Antibody swaps against a DUF1653 protein

The target, a DUF1653 domain-containing protein from Candidatus Woesebacteria: MDHSTKKLDQQIAQAIQKVDIGGVYYHYKNSEKFYVVESVGFLEATEEVCVVYRALYDKGIVWVRTLENFIEKIGDTSRFVKVS

The starting antibody Fv, heavy and light chains: VH: QVQLLESGGKLVKPGGSLRLSCAASGFTLNDYNMIWIRQAPGKGLEWISYIVARTNYKIYADSLMGRFTISRDNAKNSLYLQMNSLRTEDTAVYYCARLTLIVSEYTGDVYISNHWGQGTLVTVSS VL: DIVMTQSPLSLPVTPGEPASISCRSSQSLLNPDGSNRLEWYLQKPGQSPQLLIYLASNRFSGVPDRFSGSGSGTDFTLKISRVEAEDAGVYYCMQRLQYPKTFGGGTKVEIK

Predicted structure:
């Protein structure tokens, strides 16, 4: 995979316009379970932009999704909904 | 036995500040998501604030416009609501409540607000 | 925000008679798992609200079976099969589908 620094920097800049690092979200299937977005980065093999987020419940598991999947619209709502 | 007891409500002039307390007994407050809800005289209920269990993450209703702050003190097993820049429309009974998790095979995790305090009256008037 | 509309606003009832309270939401409360994220509360005079029904139709522990909830999507009903004196108070519906969590305006049940 090509890891051009300039191209990757542009992708990150675009990603942080779409998700807030440090923002608190819930998944549309359960509005009482919260997550914090900790960072955005790349899946190295594909250079896909990913969102790294942590559950604010139970054991605090860290999750990763592609940016496109994280921000996807599901009907009238988003897959993840920002609450603060 | 789970109990929540609010205190600190009183008459305050517009522009003033006030801190409400919610003392919890029969459970460890830090283990539960806690909320504040208010009820203006003759009106319905309005959710206003939420603090996430075991964390310092907090959520506020947009209508508060940054004027209120929820917090807890684990040593005192107490929840607080700091209210600043009070307005006449903030006049209400303020309740604290605990969210309780119910696990279901059909719906997964379901939270309910089944424990409420008795409420404390805040009056904002000149 | 999801707007919750209750009717009637006031409901005088003779003891032993049935009562029915309607709650309508501005958008569907149906969660992807097939459950409706709607709760009913009773606030008796001088008391804080108490939970009666969750997930539209599940009675909370200790709630008498004369209370039943039904409905789906945007239309919900709370029924009391035989009203008793202790049922007097204001009934609220609340949606728990999304933030901000919102309540109906209330239905005052009065015993004649």
């Amino acid at each position: 995979m090509d890891h051009s620094t300039k191209k990757l920097d542009q992708q990150i800049a675009q990603a942080i316009q779409k998700v807030d690092i440090g923002g608190v979200y819930y998944h549309y299937k359960n509005s009482e379970k919260f997550y914090v977005v900790e960072s955005v980065g790349f899946l190295e093999a594909t250079e896909e932009v990913c969102v790294v987020y942590r559950a604010l419940y139970d054991k605090g598991i860290v999750w990763v999704r592609t940016l496109e999947n994280f921000i996807e619209k599901i009907g009238d709502t988003s897959r993840f909904v920002k609450v603060s | 036995q789970v109990q929540l007891l609010e205190s600190g409500g009183k008459l305050v002039k517009p522009g003033g500040s006030l801190r409400l307390s919610c003392a919890a007994s029969g459970f460890t407050l830090n283990d539960y998501n806690m909320i504040w809800i208010r009820q203006a005289p003759g009106k319905g209920l309005e959710w206003i604030s939420y603090i996430v269990a075991r964390t310092n993450y907090k959520i506020y209703a947009d209508s508060l416009m940054g004027r209120f702050t929820i917090s807890r003190d684990n040593a005192k097993n107490s929840l607080y609501l700091q209210m600043n820049s009070l307005r006449t429309e903030d006049t209400a009974v303020y309740y604290c409540a605990r969210l309780t998790l119910i696990v279901s095979e059909y719906t997964g995790d379901v939270y309910i607000s089944n424990h409420w305090g008795q409420g404390t009256l805040v009056t904002v008037s000149s | 925000d999801i707007v919750m509309t209750q009717s009637p606003l006031s409901l005088p009832v003779t003891p032993g008679e049935p009562a029915s309270i309607s709650c309508r939401s501005s958008q569907s409360l149906l969660n992807p798992d097939g459950s409706n994220r709607l709760e009913w509360y009773l606030q008796k005079p001088g008391q804080s609200p108490q939970l009666l029904i969750y997930l539209a139709s599940n009675r909370f522990s200790g709630v008498p079976d004369r209370f039943s909830g039904s409905g789906s999507g945007t239309d919900f009903t709370l029924k009391i099969s035989r009203v008793e004196a202790e049922d007097a108070g204001v009934y609220y519906c609340m949606q728990r589908l999304q933030y901000p969590k919102t309540f109906g305006g209330g239905t005052k049940v009065e015993i004649k």

The site centres on the target's Tyr28–Phe34 loop, including Glu32 and Lys33, with Tyr26, Leu56, Asp76, Thr77 and Val83 around it. Residues are numbered sequentially along each chain; antibody residues are marked heavy or light, and all others are the target's. Every structure and binding effect here is computed, not measured. Each design is built from and compared with the reference, the best so far.

1. Light Tyr99 lies against Tyr26, Ser31, Phe34 and Val83, and hydrogen-bonds to Glu32 and the Tyr26 backbone. What does light Y99W do? The predicted effect is neutral, and the reference stays. Tryptophan keeps the packing and trades the Glu32 bond for one to the Ser31 backbone, so either aromatic ring seems to fit.

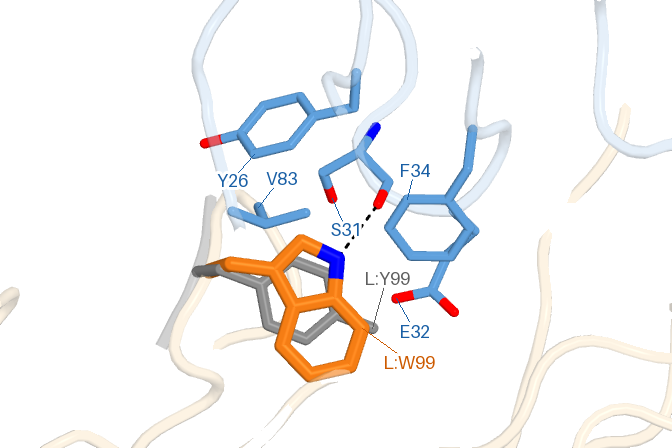
Light Y99W beside Tyr26, Ser31, Glu32, Phe34 and Val83, with the old side chain gray, the new one orange and the target's residues blue. Dashes in these pictures mark polar contacts in a single prediction; the description keeps to bonds found in a majority of the models.

2. How does light Y99N fare, replacing the same tyrosine on Tyr26, Phe34 and Val83? It is predicted to bind worse and is dropped. No reliable binding arrangement emerges. Small, polar asparagine probably cannot cover this hydrophobic patch.

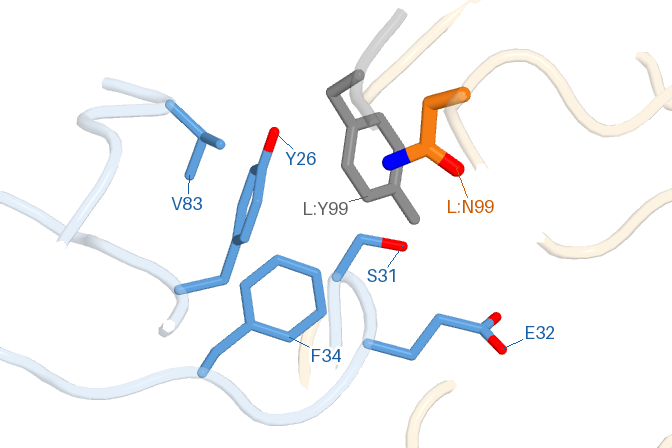
Light Y99N with Tyr26, Ser31, Glu32, Phe34 and Val83.

3. Heavy Ile59 rests on Phe34 and Val83, light Gln98 grazes Tyr26 and Ser31, and light Lys101 bonds to Ser31 and Glu32. What happens when heavy I59L, light Q98R and light K101R join light Y99W on the Tyr26 patch? The modelled interface improves, making this the reference. Light Arg98 adds a hydrogen bond to Thr77, while heavy Leu59 and light Arg101 keep their predecessors' partners. Arginine's reach may help, but no swap can be credited individually, and Y99W alone was neutral.

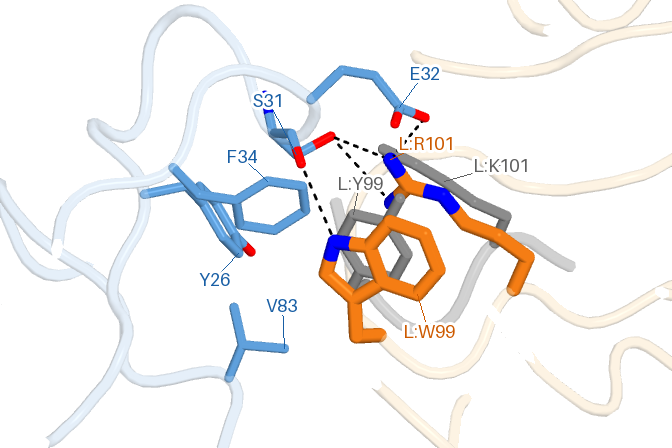
Light Y99W and K101R with Tyr26, Ser31, Glu32, Phe34 and Val83.

4. Heavy Asp109 forms a salt bridge with Lys33. What follows from heavy D109L? The predicted effect is strongly negative, so aspartate stays. The complex has no dependable fit. Leucine is similar in size but uncharged, which suggests that Lys33 needs an acidic partner.

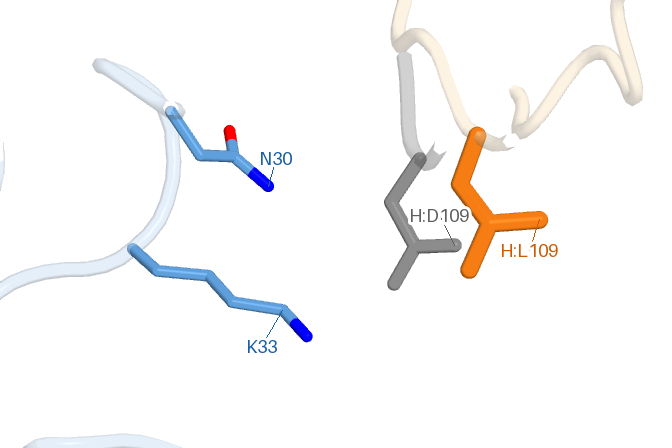
Heavy D109L with Asn30 and Lys33.

5. Light Asp33 only brushes Tyr28 and Lys29. How does light D33F compare? The modelled interface deteriorates, and the swap is discarded. The ring settles against Lys29, but neighbouring light Pro32 leaves Ile74 and Thr77, and heavy Tyr111 leaves Asn30. The new contact apparently costs more than it brings.

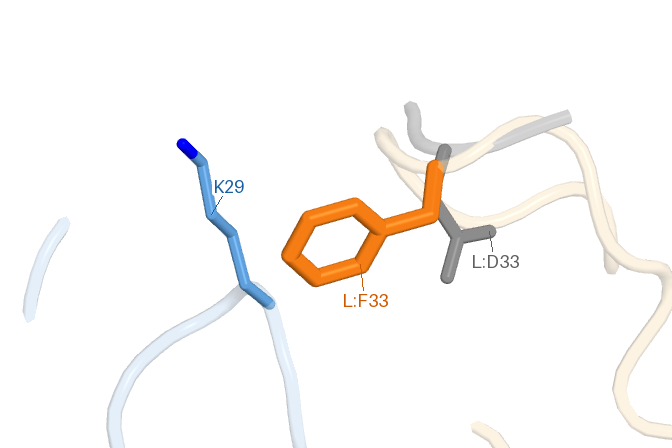
Light D33F with Lys29, the old binder laid onto the new pose.

6. Heavy Tyr111 lies against Asn30, Glu32 and Lys33, while heavy Ser113 has no steady partner. Light Asn31 bonds to the Tyr28 backbone, and light Trp99 covers Tyr26, Phe34 and Val83. What comes of heavy Y111K and S113T with light N31D and W99I? This design is predicted to bind much worse and is set aside. Its placement on the target is uncertain. Removing both aromatic rings is a plausible cause, though the swaps cannot be separated.

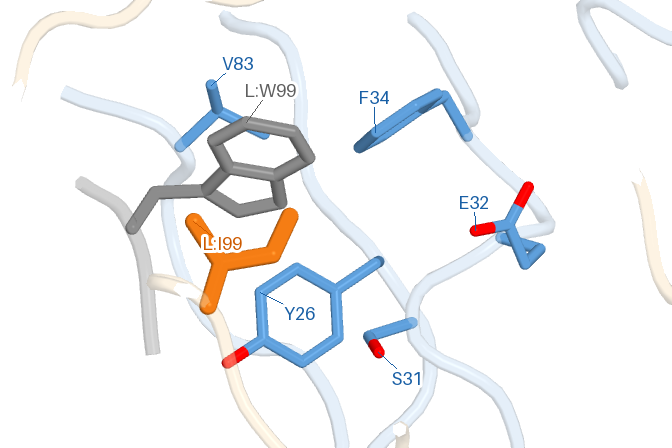
Light W99I with Tyr26, Ser31, Glu32, Phe34 and Val83.

7. Heavy Ala53 skims Leu56, and heavy Tyr111 spans Asn30, Glu32 and Lys33. What is the effect of heavy A53S with heavy Y111W? The predicted effect is negative, leaving the reference unchanged. Heavy Ser53 finds no lasting partner, heavy Trp111 retains only Glu32, and light Pro32 shifts from Ile74 and Thr77 to Lys29. The larger ring may fit this loop poorly, although serine could share the blame.

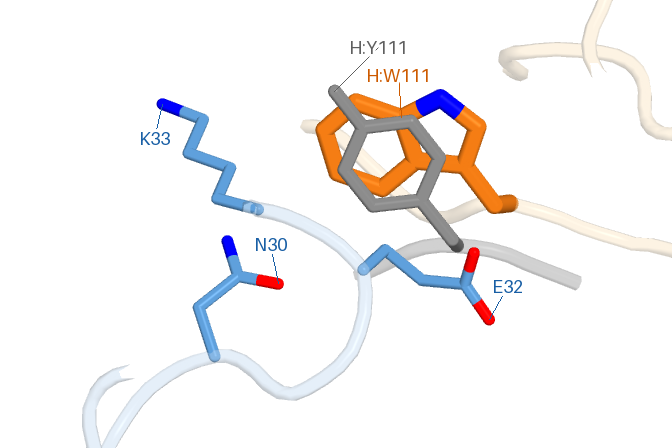
Heavy Y111W with Asn30, Glu32 and Lys33.

8. Heavy Asp109 still pairs with Lys33. How does heavy D109E perform? It is predicted to bind better and becomes the reference. The salt bridge persists, with no new contact to explain the gain. Glutamate keeps the charge that leucine lacked, and its extra length may allow a more relaxed pairing.

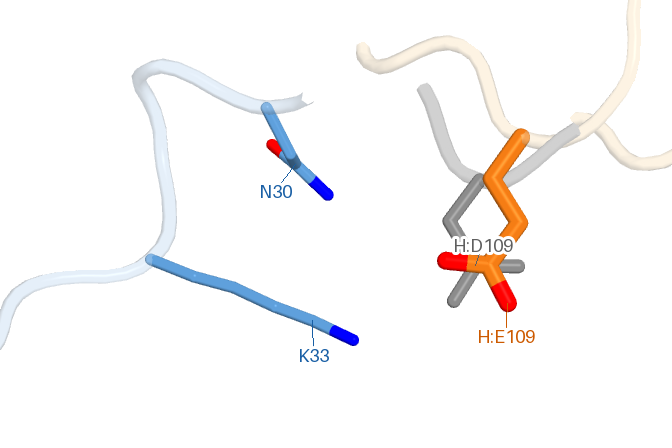
Heavy D109E with Asn30 and Lys33.

9. Heavy Leu99 touches Glu32, which light Arg96 holds in a salt bridge. Light Pro32 rests on Tyr28, Ile74 and Thr77, and light Leu97 bonds to the Tyr26 backbone. What results from heavy L99K with light P32F, R96K and L97V? The modelled interface deteriorates sharply, and none is kept. Both lysines pair with Glu32, and light Phe32 keeps proline's partners, but light Val97 loses the Tyr26 bond and light Arg98 releases Thr77. Crowded positive charge or an altered loop shape may outweigh the added salt bridge.

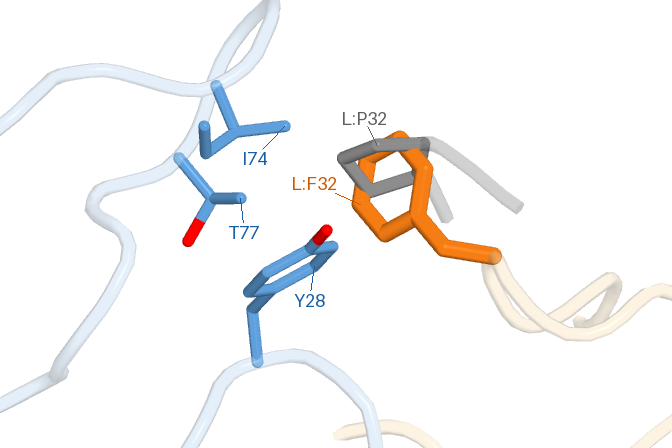
Light P32F with Tyr28, Ile74 and Thr77.

10. Heavy Tyr57 sits on Val24, Phe34 and Leu56, and light Leu97 bonds to Tyr26 through the backbone. What do heavy Y57F and light L97R do together? The predicted effect is positive, giving a new reference. Heavy Phe57 keeps the hydrophobic packing without a hydroxyl, while light Arg97 keeps the backbone bond and adds a salt bridge to Asp76. That charge pair is a likely contributor, though neither swap is tested alone.

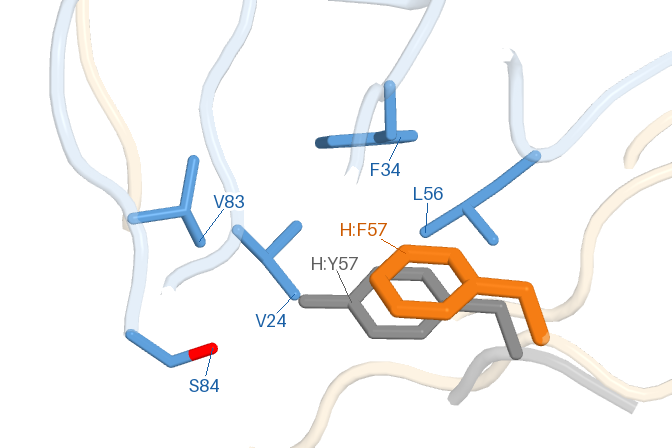
Heavy Y57F with Val24, Phe34, Leu56, Val83 and Ser84.

11. Heavy Arg54 makes a salt bridge with Asp58. What does heavy R54G change? Predicted binding is about the same, so the reference keeps arginine. Glycine makes no steady contact, implying that this bridge adds little, perhaps because water competes for the charges.

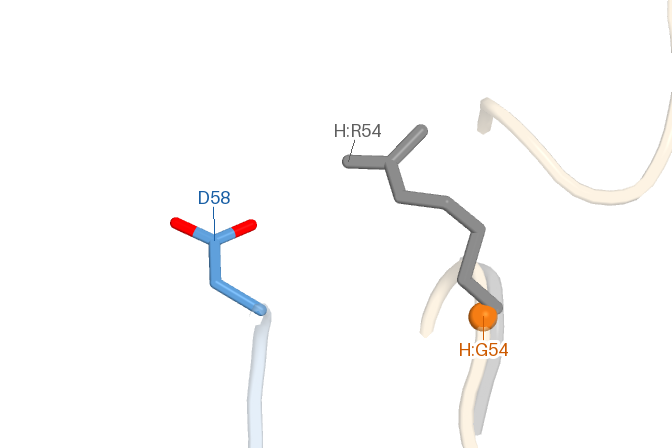
Heavy R54G with Asp58.

12. Heavy Leu59 nestles against Phe34 and Val83. How does heavy L59W turn out? The design is predicted to bind worse, and leucine stays. Tryptophan reaches the same residues, but heavy Phe57 moves from Phe34 to Val36. The bulky ring probably crowds its neighbour.

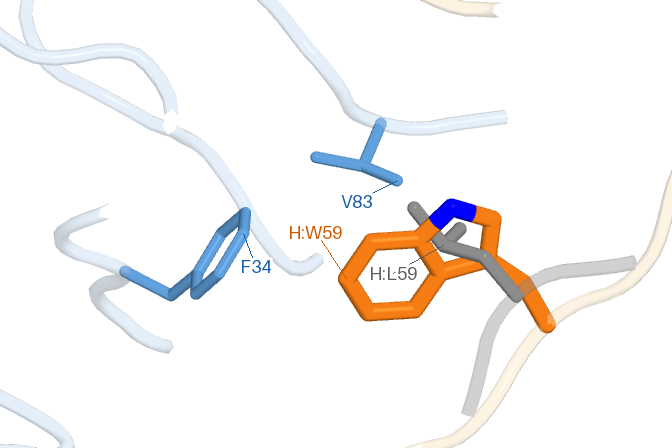
Heavy L59W with Phe34 and Val83, the old binder laid onto the new pose.

13. Heavy Tyr50 hydrogen-bonds to Glu32 and leans on it and Phe34. Light Trp99 covers Tyr26, Phe34 and Val83 and bonds to the Ser31 backbone. What about heavy Y50N with light W99I? The modelled interface deteriorates, so both are dropped. Heavy Asn50 loses Glu32 and hardly reaches Phe34, while light Ile99 keeps the packing but lacks the Ser31 bond. Either loss could matter, since each ring supplied both surface and a hydrogen bond.

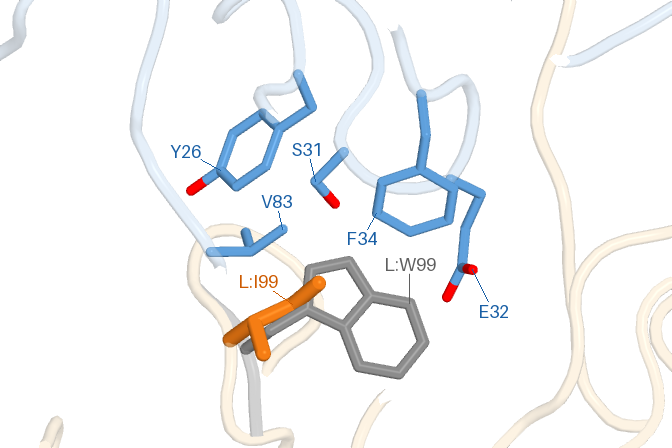
Light W99I with Tyr26, Ser31, Glu32, Phe34 and Val83.

14. Heavy Tyr50, heavy Leu99 and light Arg96 all meet Glu32, while light Leu30 grazes Asp76. What follows from heavy Y50W and L99I with light L30M and R96Y? The predicted effect is negative, and the reference stands. Heavy Trp50 touches Glu32 without a hydrogen bond and leaves Phe34. Light Tyr96 bonds to Ser31 through the backbone but cannot form the salt bridge, and heavy Ile99 and light Met30 lack steady partners. Stripping polar partners from Glu32 may explain the decline.

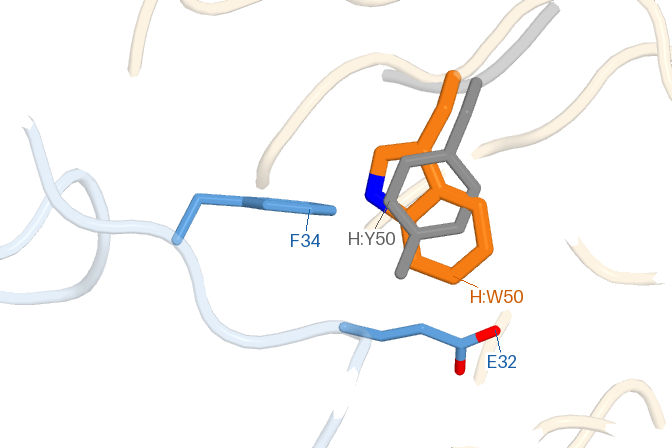
Heavy Y50W with Glu32 and Phe34.

15. Heavy Leu59 contacts Phe34 and Val83, and heavy Tyr111 contacts Asn30 and Glu32. What happens with heavy L59I and Y111H? The design is predicted to bind far worse and is not kept. Heavy Ile59 retains its partners, but heavy His111 makes no lasting contact, heavy Tyr50 loses Glu32, and heavy Phe57 loses Phe34. Histidine is the likelier cause, as the starting design accommodates isoleucine, though neither swap is isolated.

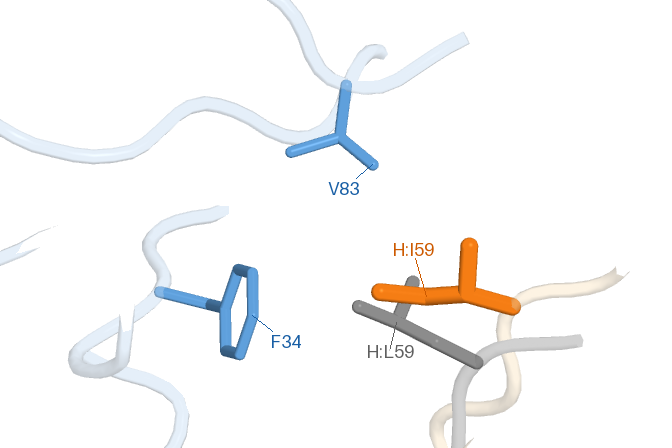
Heavy L59I with Phe34 and Val83.

The best overall is design 10, carrying heavy Y57F, I59L and D109E and light L97R, Q98R, Y99W and K101R. It is predicted to bind far better than the start, with moderate confidence in the modelled interface.

Its sequences: VH: QVQLLESGGKLVKPGGSLRLSCAASGFTLNDYNMIWIRQAPGKGLEWISYIVARTNFKLYADSLMGRFTISRDNAKNSLYLQMNSLRTEDTAVYYCARLTLIVSEYTGEVYISNHWGQGTLVTVSS VL: DIVMTQSPLSLPVTPGEPASISCRSSQSLLNPDGSNRLEWYLQKPGQSPQLLIYLASNRFSGVPDRFSGSGSGTDFTLKISRVEAEDAGVYYCMQRRRWPRTFGGGTKVEIK

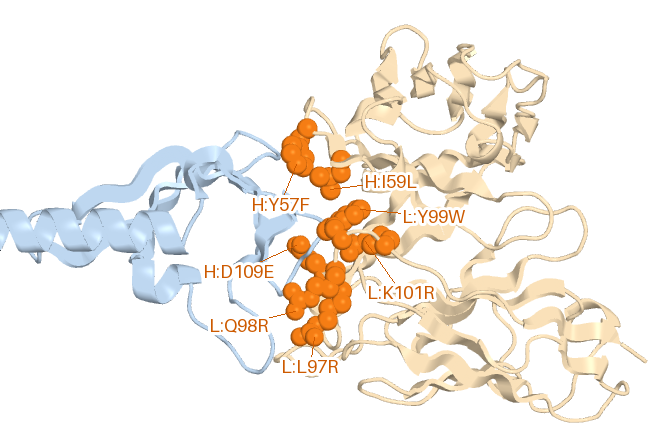
The final complex, with the target pale blue, the binder pale orange and side chains that differ from the start as orange spheres.

Against this target, the predictions favor an acid at heavy 109 facing Lys33, preferably glutamate, and tyrosine or tryptophan at light 99 over Tyr26, Phe34 and Val83. The neighbouring hydrophobic surface suits leucine at heavy 59 and an aromatic ring at heavy 57. Evidence from combined swaps supports surrounding Glu32 with tyrosines at heavy 50 and 111 and arginines at light 96 and 101, and reaching Asp76 and Thr77 with arginines at light 97 and 98. The bridge from heavy 54 to Asp58 appears optional.

The predictions disfavor removing the charge at heavy 109, putting a small polar residue at light 99, or forcing bulky rings into heavy 59 or light 33. Every design that replaces heavy Tyr50 or Tyr111 is also predicted to bind worse, though always with other swaps present.